Designing a minibinder against peptide-methionine (R)-S-oxide reductase

Our target is a eukaryotic peptide-methionine (R)-S-oxide reductase: MASSGGVSMAKSEEEWRAILSPEQFRILRLKGTEPPGTGEYNKFYGEGVYSCAGCGTPLYKSTTKFNSGCGWPAFFEGLPGAINRTPDPDGRRTEITCAACGGHLGHVFKGEGFKTPTDERHCVNSVSIKFAPPS

We start from this minibinder: DWLYYIEKNPQFLSELAYDFIDYVFLNGGYSEEAEKVWNKLIDEAKRRGKKKLLKYIIEKRKKILAQ

Predicted starting complex, target first:
């Protein structure tokens, strides 16, 4: 399958391993999870946008970030079209990925009773995302 | 800081269990630190009567030890 100069969907896992840090590769490509409470953005609430750490696609606005107390960054809504959802094979959780590159972000939980507009919690690894303040 | 979050956030016990299990399977399995977390998850699942979760944790622990 030929790449057309933008290599985001065409990157092999070996190519990802060459450009991502070991931790980024383990989480974004191998679907790992950072330990709770360790992430750069766990208790961070700066104004801006969070983008995929692998491909740079904008994923979440800071206005959707909230404190769930779970030990990971939590968002109640992704940007339009930015997030794909895939049930895990065991049926227990629903994976969320960057729609552009397939990078693993974490899991989404619904119906937990949080006082947010969607009652969803996108539980996202800090390693999977990169914050940028408004320009 | 798995142990801290398991103790402080019991409402997330299932999520912490699933995430810890994923973490250890990806990162090469057994360690003394991991053993403490396994034991804490099992103890908390028992204390809270989470029978399905407990079964899942025990099954996964057996699988990682068999690797």
């Amino acid at each position: 399958m030929a790449s057309s100069g933008g290599v985001s969907m065409a990157k092999s896992e070996e190519e990802w391993r060459a450009i991502l840090s070991p931790e980024q590769f383990r989480i974004l490509r191998l679907k790992g999870t950072e330990p709770p409470g360790t992430g750069e953005y766990n208790k961070f609430y700066g104004e801006g946008v969070y983008s995929c750490a692998g491909c740079g696609t904008p994923l979440y606005k800071s206005t959707t970030k909230f404190n769930s107390g779970c030990g990971w960054p939590a968002f109640f809504e992704g940007l339009p079209g930015a997030i794909n959802r895939t049930p895990d094979p065991d049926g227990r959780r629903t994976e969320i990925t960057c729609a552009a590159c397939g990078g693993h972000l974490g899991h989404v939980f619904k119906g937990e009773g949080f006082k947010t507009p969607t009652d969803e919690r996108h539980c996202v690894n800090s390693v999977s995302i990169k914050f940028a303040p408004p320009s | 800081d798995w142990l801290y979050y398991i103790e402080k956030n019991p409402q997330f016990l299932s999520e912490l269990a699933y995430d810890f299990i994923d973490y250890v399977f990806l990162n090469g399995g057994y360690s003394e630190e991991a053993e403490k977390v396994w034991n804490k998850l099992i103890d908390e699942a028992k204390r809270r009567g989470k029978k399905k979760l407990l079964k899942y944790i025990i099954e996964k622990r057996k699988k990682i030890l068999a690797q």

Every structure and binding outcome here is predicted by a model rather than measured.

Step 1. We begin with E15Y+Y56W in the binder. E15, in helix 2, rests against the target's F109 and forms a salt bridge with its R121, while Y56, in helix 4, touches the target's R92. Our model suggests that the pair hinders recognition, so the starting design remains the parent sequence. The variant has no reliable placement on the target. Losing the salt bridge or adding bulk could be responsible, but we cannot separate the two mutations.

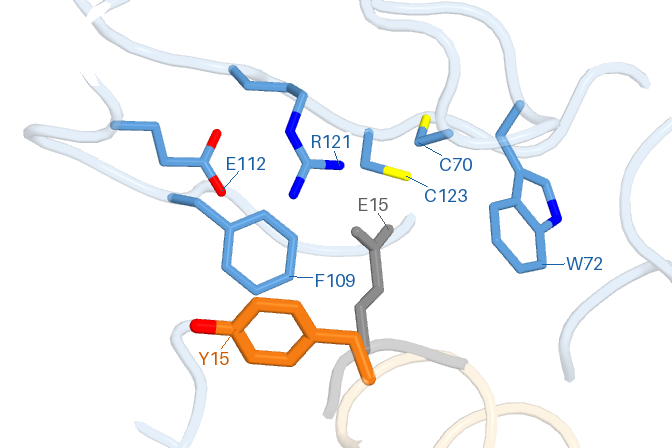
E15Y near the target's F109 and R121, with the old side chain in gray, the new one in orange and target residues in blue. The close-ups each come from a single predicted structure, whose polar contacts are dashed; the text goes by what most predictions agree on, which may be fewer bonds.

Step 2. Next comes Y5E+F12I. Y5, in helix 1, lies against the target's P36, G37, C70 and G71, and F12, in the following loop, covers the target's S68, G69, C70, F114 and R121. With both mutations the complex is predicted to be less stable, and we discard them. The model cannot settle on a binding arrangement, perhaps because we have removed flat rings from a glycine-rich surface.

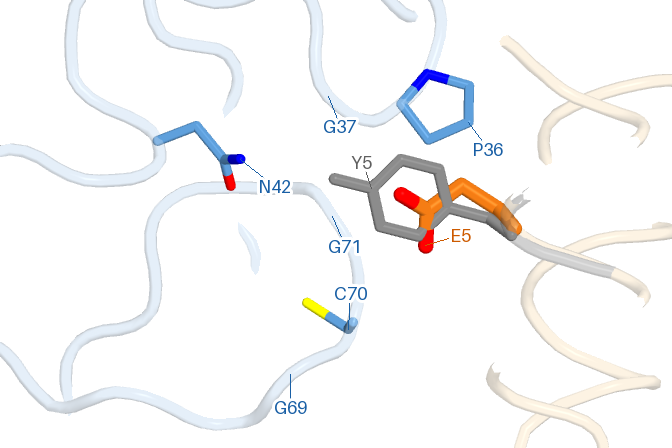
Y5E, laid onto the parent's pose, near the target's P36, G37, C70 and G71.

Step 3. Now take F12L alone, replacing the ring that spans the target's S68–C70 loop, F114 and R121. Predicted engagement falls relative to the parent sequence, which we keep. No dependable pose emerges. Leucine is still hydrophobic, so the likely lesson is that this site also needs the breadth and flatness of a ring.

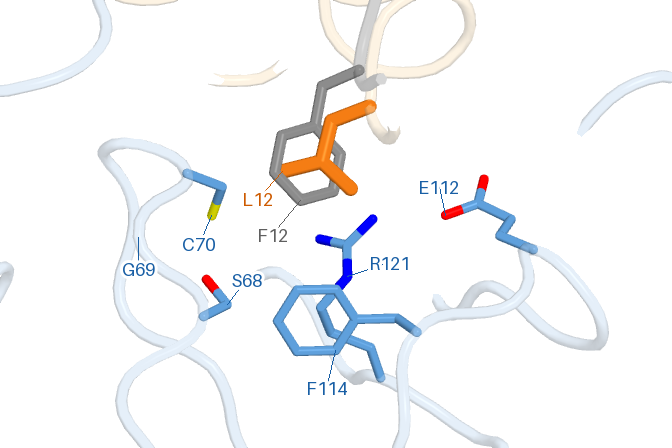
F12L near the target's S68, G69, C70, F114 and R121.

Step 4. Here Y5E appears by itself, removing the tyrosine from the target's P36, G37, C70 and G71. The model suggests poorer recognition, and we drop the mutation. The binder's position becomes uncertain. Proline and glycine offer a ring a surface to lie on, but they have no side-chain charge to reward a glutamate.

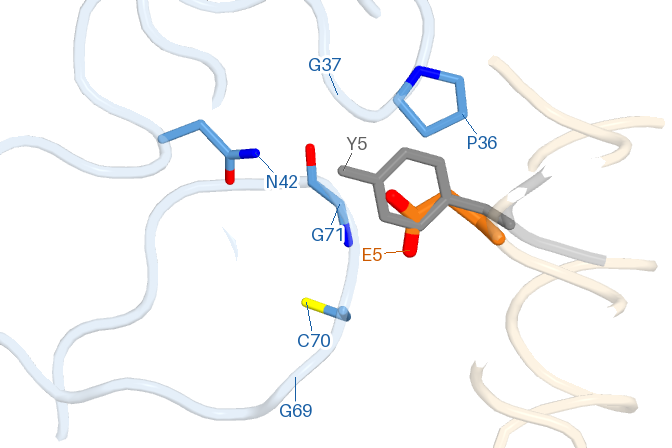
Y5E near the target's P36, G37, C70 and G71.

Step 5. D1V changes the binder's first residue, which only grazes the target's P36. We expect a less stable complex from this variant, so the parent sequence stands. There is no trustworthy pose, and so faint a contact does not explain why. Aspartate often stabilizes the start of a helix, which may matter here.

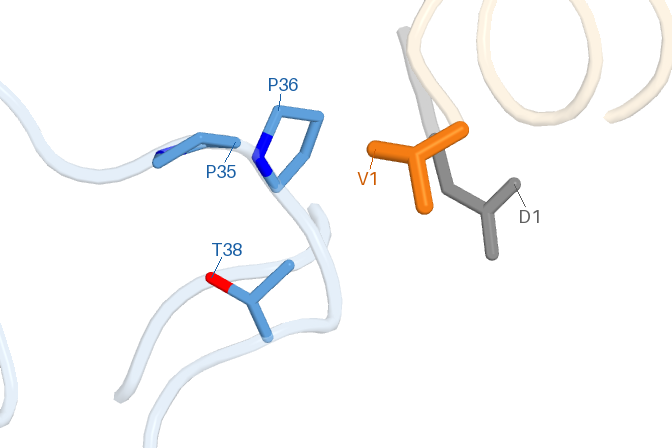
D1V near the target's P35, P36 and T38.

Step 6. Y5K puts a positive charge where the tyrosine meets the target's P36, G37, C70 and G71. Modelled engagement is reduced, and we keep the tyrosine. The model finds no convincing way to dock this variant. Since both charges fare poorly, the missing ring is a likelier cause than the sign of the charge.

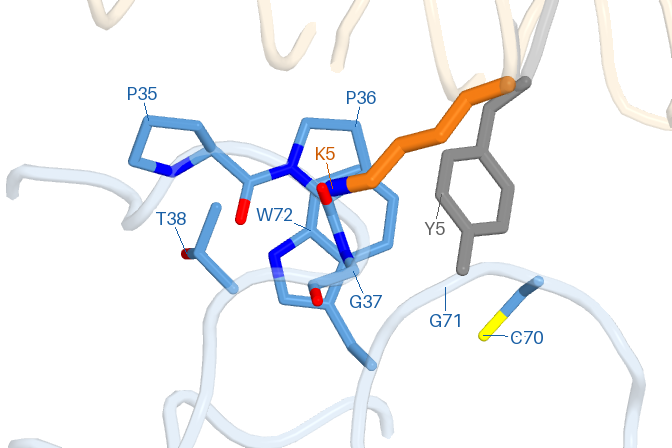
Y5K, laid onto the parent's pose, near the target's P36, G37, C70 and G71.

Step 7. Consider W2M+D19E. W2, in helix 1, nestles against the target's P35, P36 and W72, while D19, in helix 2, touches the target's T33 and W72 and forms a salt bridge with its R93. Our model suggests that the combination impairs recognition, and neither mutation goes forward. The interface is left unresolved. Methionine may be a poor substitute for a broad ring against prolines, or the longer acid may fit badly.

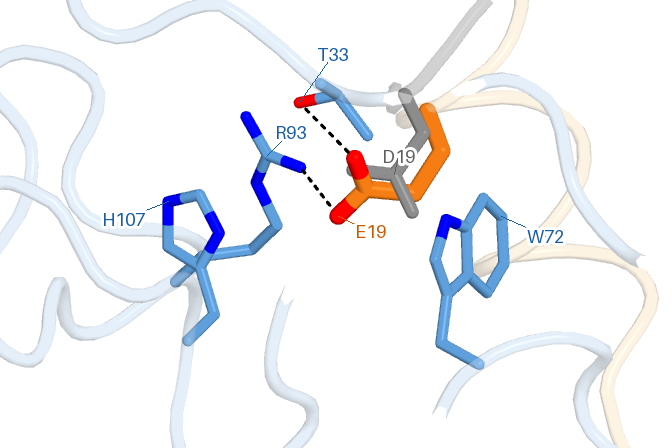
D19E near the target's T33, W72 and R93.

Step 8. E15F replaces the glutamate that touches the target's F109 and pairs with its R121. If the binder acquires it, the complex is predicted to lose stability, so we leave it behind. We get no reliable pose. A ring beside F109 might look attractive, but phenylalanine cannot hydrogen-bond to the arginine as glutamate can, and it may crowd the site.

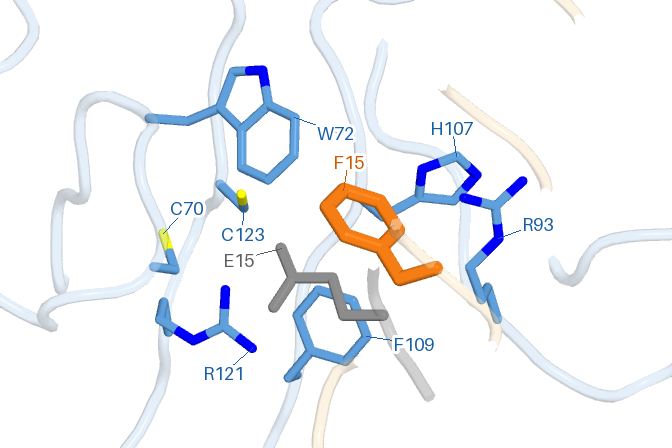
E15F near the target's W72, F109 and R121.

Step 9. In F12I+L16K, we change the ring over the target's S68–C70 loop together with a helix 2 leucine that contacts the target's P36 and W72. Predicted engagement drops, and the parent sequence is unchanged. The model cannot place the binder with confidence. Losing the ring could be enough, judging by F12L, and a charge against proline and tryptophan may add to the cost.

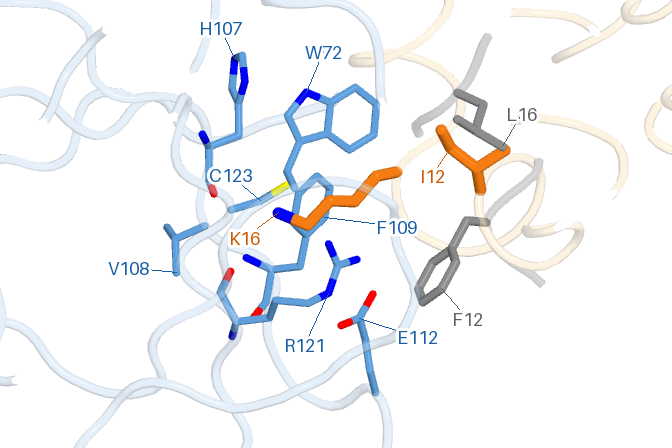
F12I+L16K, laid onto the parent's pose, with the target's W72, F109 and R121.

Step 10. Now we try F12Y+D19Q. F12 covers the target's S68–C70 loop, F114 and R121, and D19 touches the target's T33 and W72 while pairing with its R93. Our model suggests that this enhances recognition, and the variant becomes the parent sequence. Y12 hydrogen-bonds to the backbone of the target's S68 and keeps the packing, except against F114. Q19 stays against T33 and W72, trading the salt bridge for a hydrogen bond to T33. Elsewhere, the binder's Y18 loses its hydrogen bond to the target's R92, and the binder's L26 and N27 let go of the target's R26. The new hydrogen bonds may outweigh those losses, though we cannot credit either mutation alone.

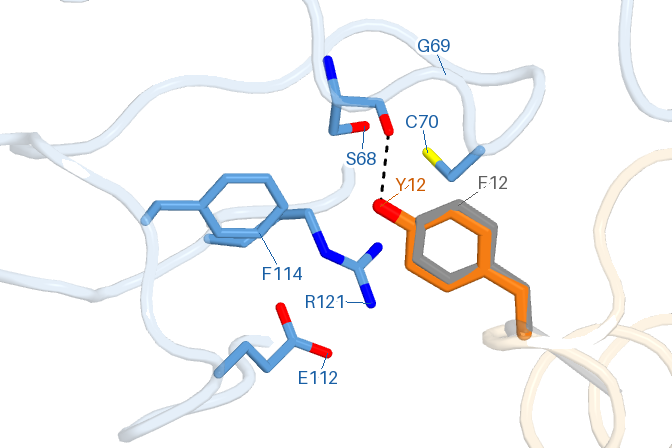
F12Y near the target's S68, G69, C70, F114 and R121.

Step 11. D1I alters the first residue, which in this parent sequence rests on the target's T38. The complex is expected to be less stable, so we retain the aspartate. Isoleucine leaves T38 and merely brushes the target's P35 and P36. As with valine, a branched hydrophobic side chain apparently gains little here and may start the helix less well.

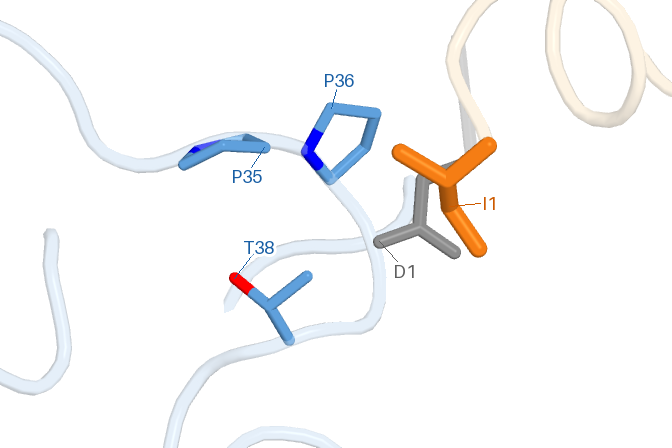
D1I near the target's P35, P36 and T38.

Step 12. Y12K replaces the tyrosine that bonds to the backbone of the target's S68 and lies across its G69, C70 and R121. Predicted engagement falls sharply, and we discard the mutation. No credible pose remains. Lysine lacks the flat face and brings a positive charge near R121, and both probably count against it.

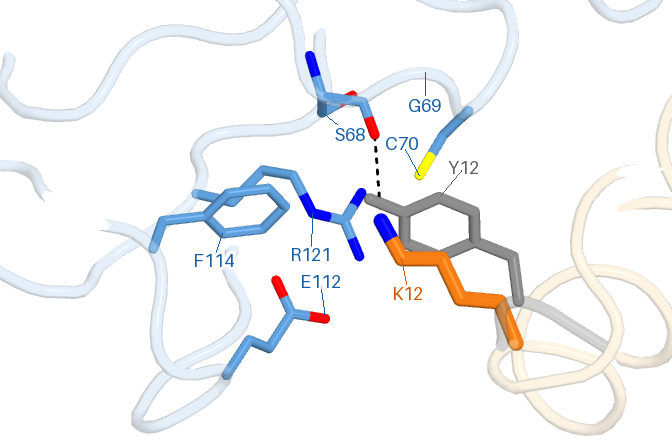
Y12K near the target's S68, G69, C70 and R121.

Step 13. Y12L puts leucine in place of that same tyrosine on the target's S68–C70 loop and R121. The model suggests much poorer recognition, so tyrosine stays. Leucine reaches only the target's C70, and the backbone hydrogen bond is gone. This supports our reading of F12L: a smaller aliphatic side chain seems unable to span the patch.

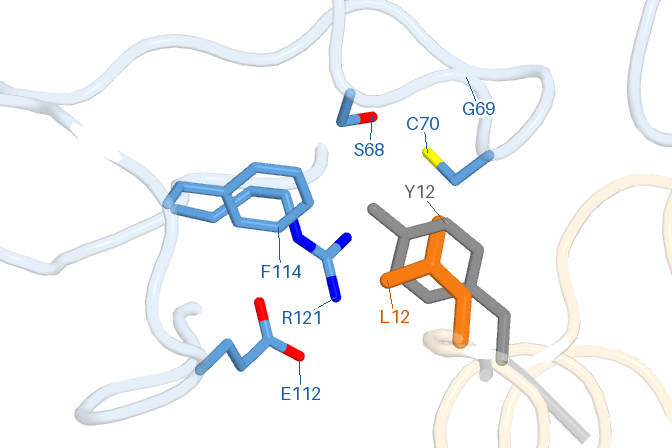
Y12L near the target's S68, G69, C70 and R121.

Step 14. E15Q neutralizes the glutamate that lies against the target's F109 and forms a salt bridge with its R121. With it, the complex is predicted to be more stable, and we carry it into the parent sequence. Q15 keeps the F109 contact and hydrogen-bonds to R121. Along the helix, the binder's Y18 regains its hydrogen bond to the target's R92, and the binder's Q19 gains one to the target's R93. Set beside the aromatic substitutions, this suggests that the site needs a slender polar partner for the arginine, with no need for a charge.

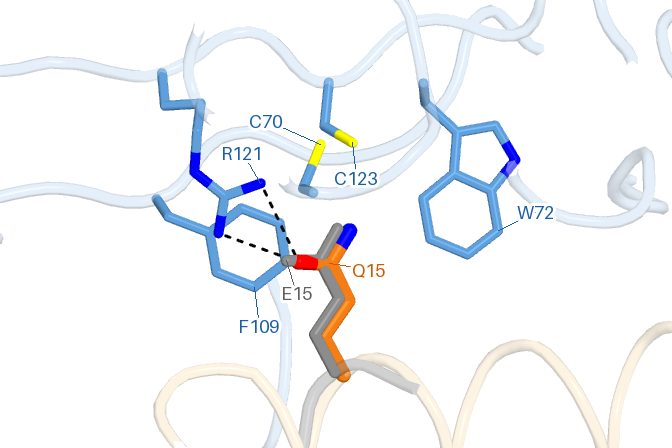
E15Q near the target's W72, F109 and R121.

Step 15. We turn to L16H+Y56V. In this parent sequence, L16 contacts the target's W72, and Y56 contacts the target's R92. Modelled engagement is greatly reduced, and we keep neither mutation. The binding arrangement is no longer well defined. Histidine may be too polar beside the tryptophan, or valine too short to reach the arginine, and this step cannot tell us which.

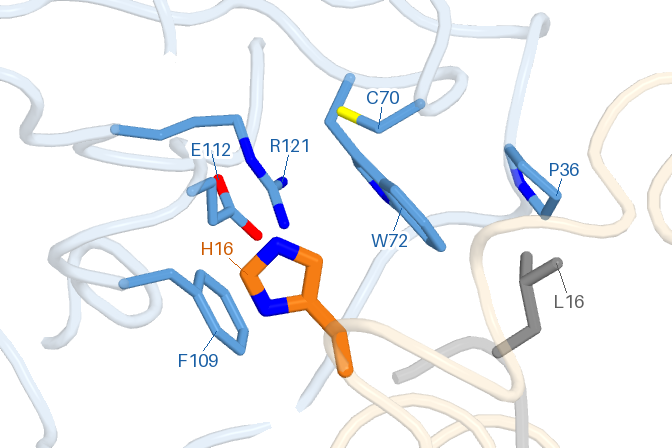
L16H, laid onto the parent's pose, near the target's P36, W72 and F109.

Step 16. N9A shortens a loop residue that hydrogen-bonded to the backbone of the target's G69 in the starting design but now only skims it. Our model suggests improved recognition, so the mutation joins the parent sequence. Alanine touches G69 just as lightly, and the contacts do not explain the gain. It may simply suit the local shape of the binder.

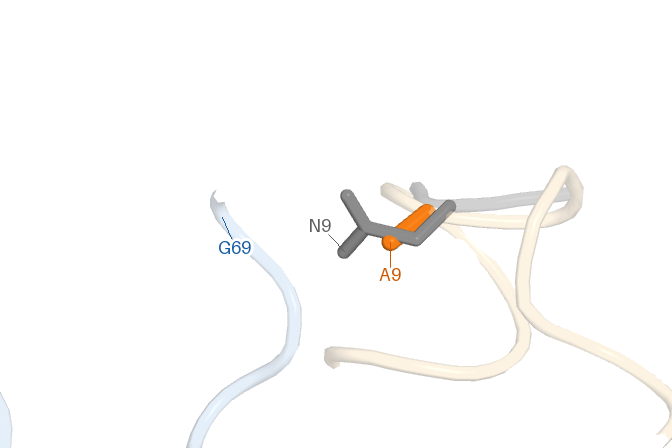
N9A near the target's G69.

Step 17. D22H+Y23T changes neighbors in helix 2. D22 forms a salt bridge with the target's R93, and Y23 leans on the target's P35. The complex is predicted to be far less stable, and the parent sequence stays. The model gives no dependable pose. We have removed both a charge pair and a ring against proline, and either loss could be responsible.

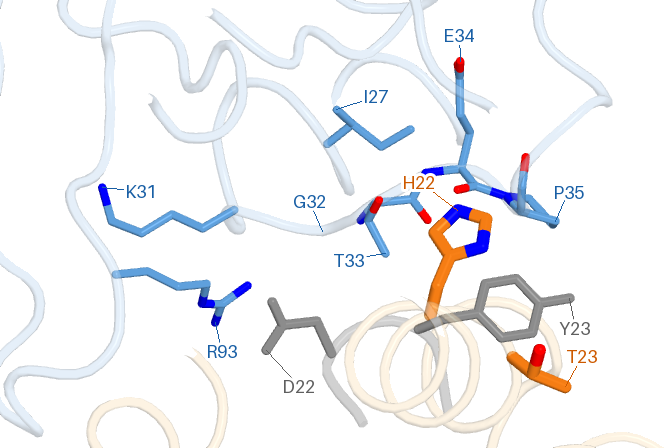
D22H+Y23T, laid onto the parent's pose, near the target's T33, P35 and R93.

The best design, then, comes from step 16 and carries N9A+F12Y+E15Q+D19Q. It is predicted to bind far better than the starting design, and its interface is modelled with confidence: DWLYYIEKAPQYLSQLAYQFIDYVFLNGGYSEEAEKVWNKLIDEAKRRGKKKLLKYIIEKRKKILAQ

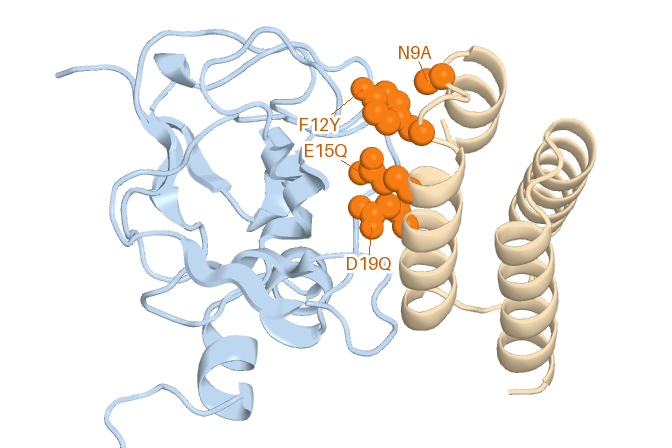
The whole final complex, with the target in pale blue, the binder in pale orange and side chains that differ from the start as orange spheres.

So what does this target want? The predictions favor aromatic rings on its proline- and glycine-rich loops. The clearest cases are the binder's Y5, over the target's P36, G37, C70 and G71, and the binder's Y12, which covers the target's S68–C70 loop and bonds to its backbone. The binder's W2, L16 and Y23 add hydrophobic cover across the target's P35, P36 and W72, although each was changed only alongside another residue.

The target's arginines appear to want polar partners. In the final model, the binder's Q15 hydrogen-bonds to R121, its Y18 to R92 and its Q19 to R93, while its D22 keeps a salt bridge with R93. At the edges, the binder's Y56 rests on the target's R92, and its L26 on the target's L30. The predictions also prefer aspartate at binder position 1 and alanine at position 9, for less clear reasons.

They argue against a charge at binder position 5, an aliphatic or positive side chain at 12, an aromatic ring at 15, a branched hydrophobic residue at 1, and giving up D22 and Y23 together.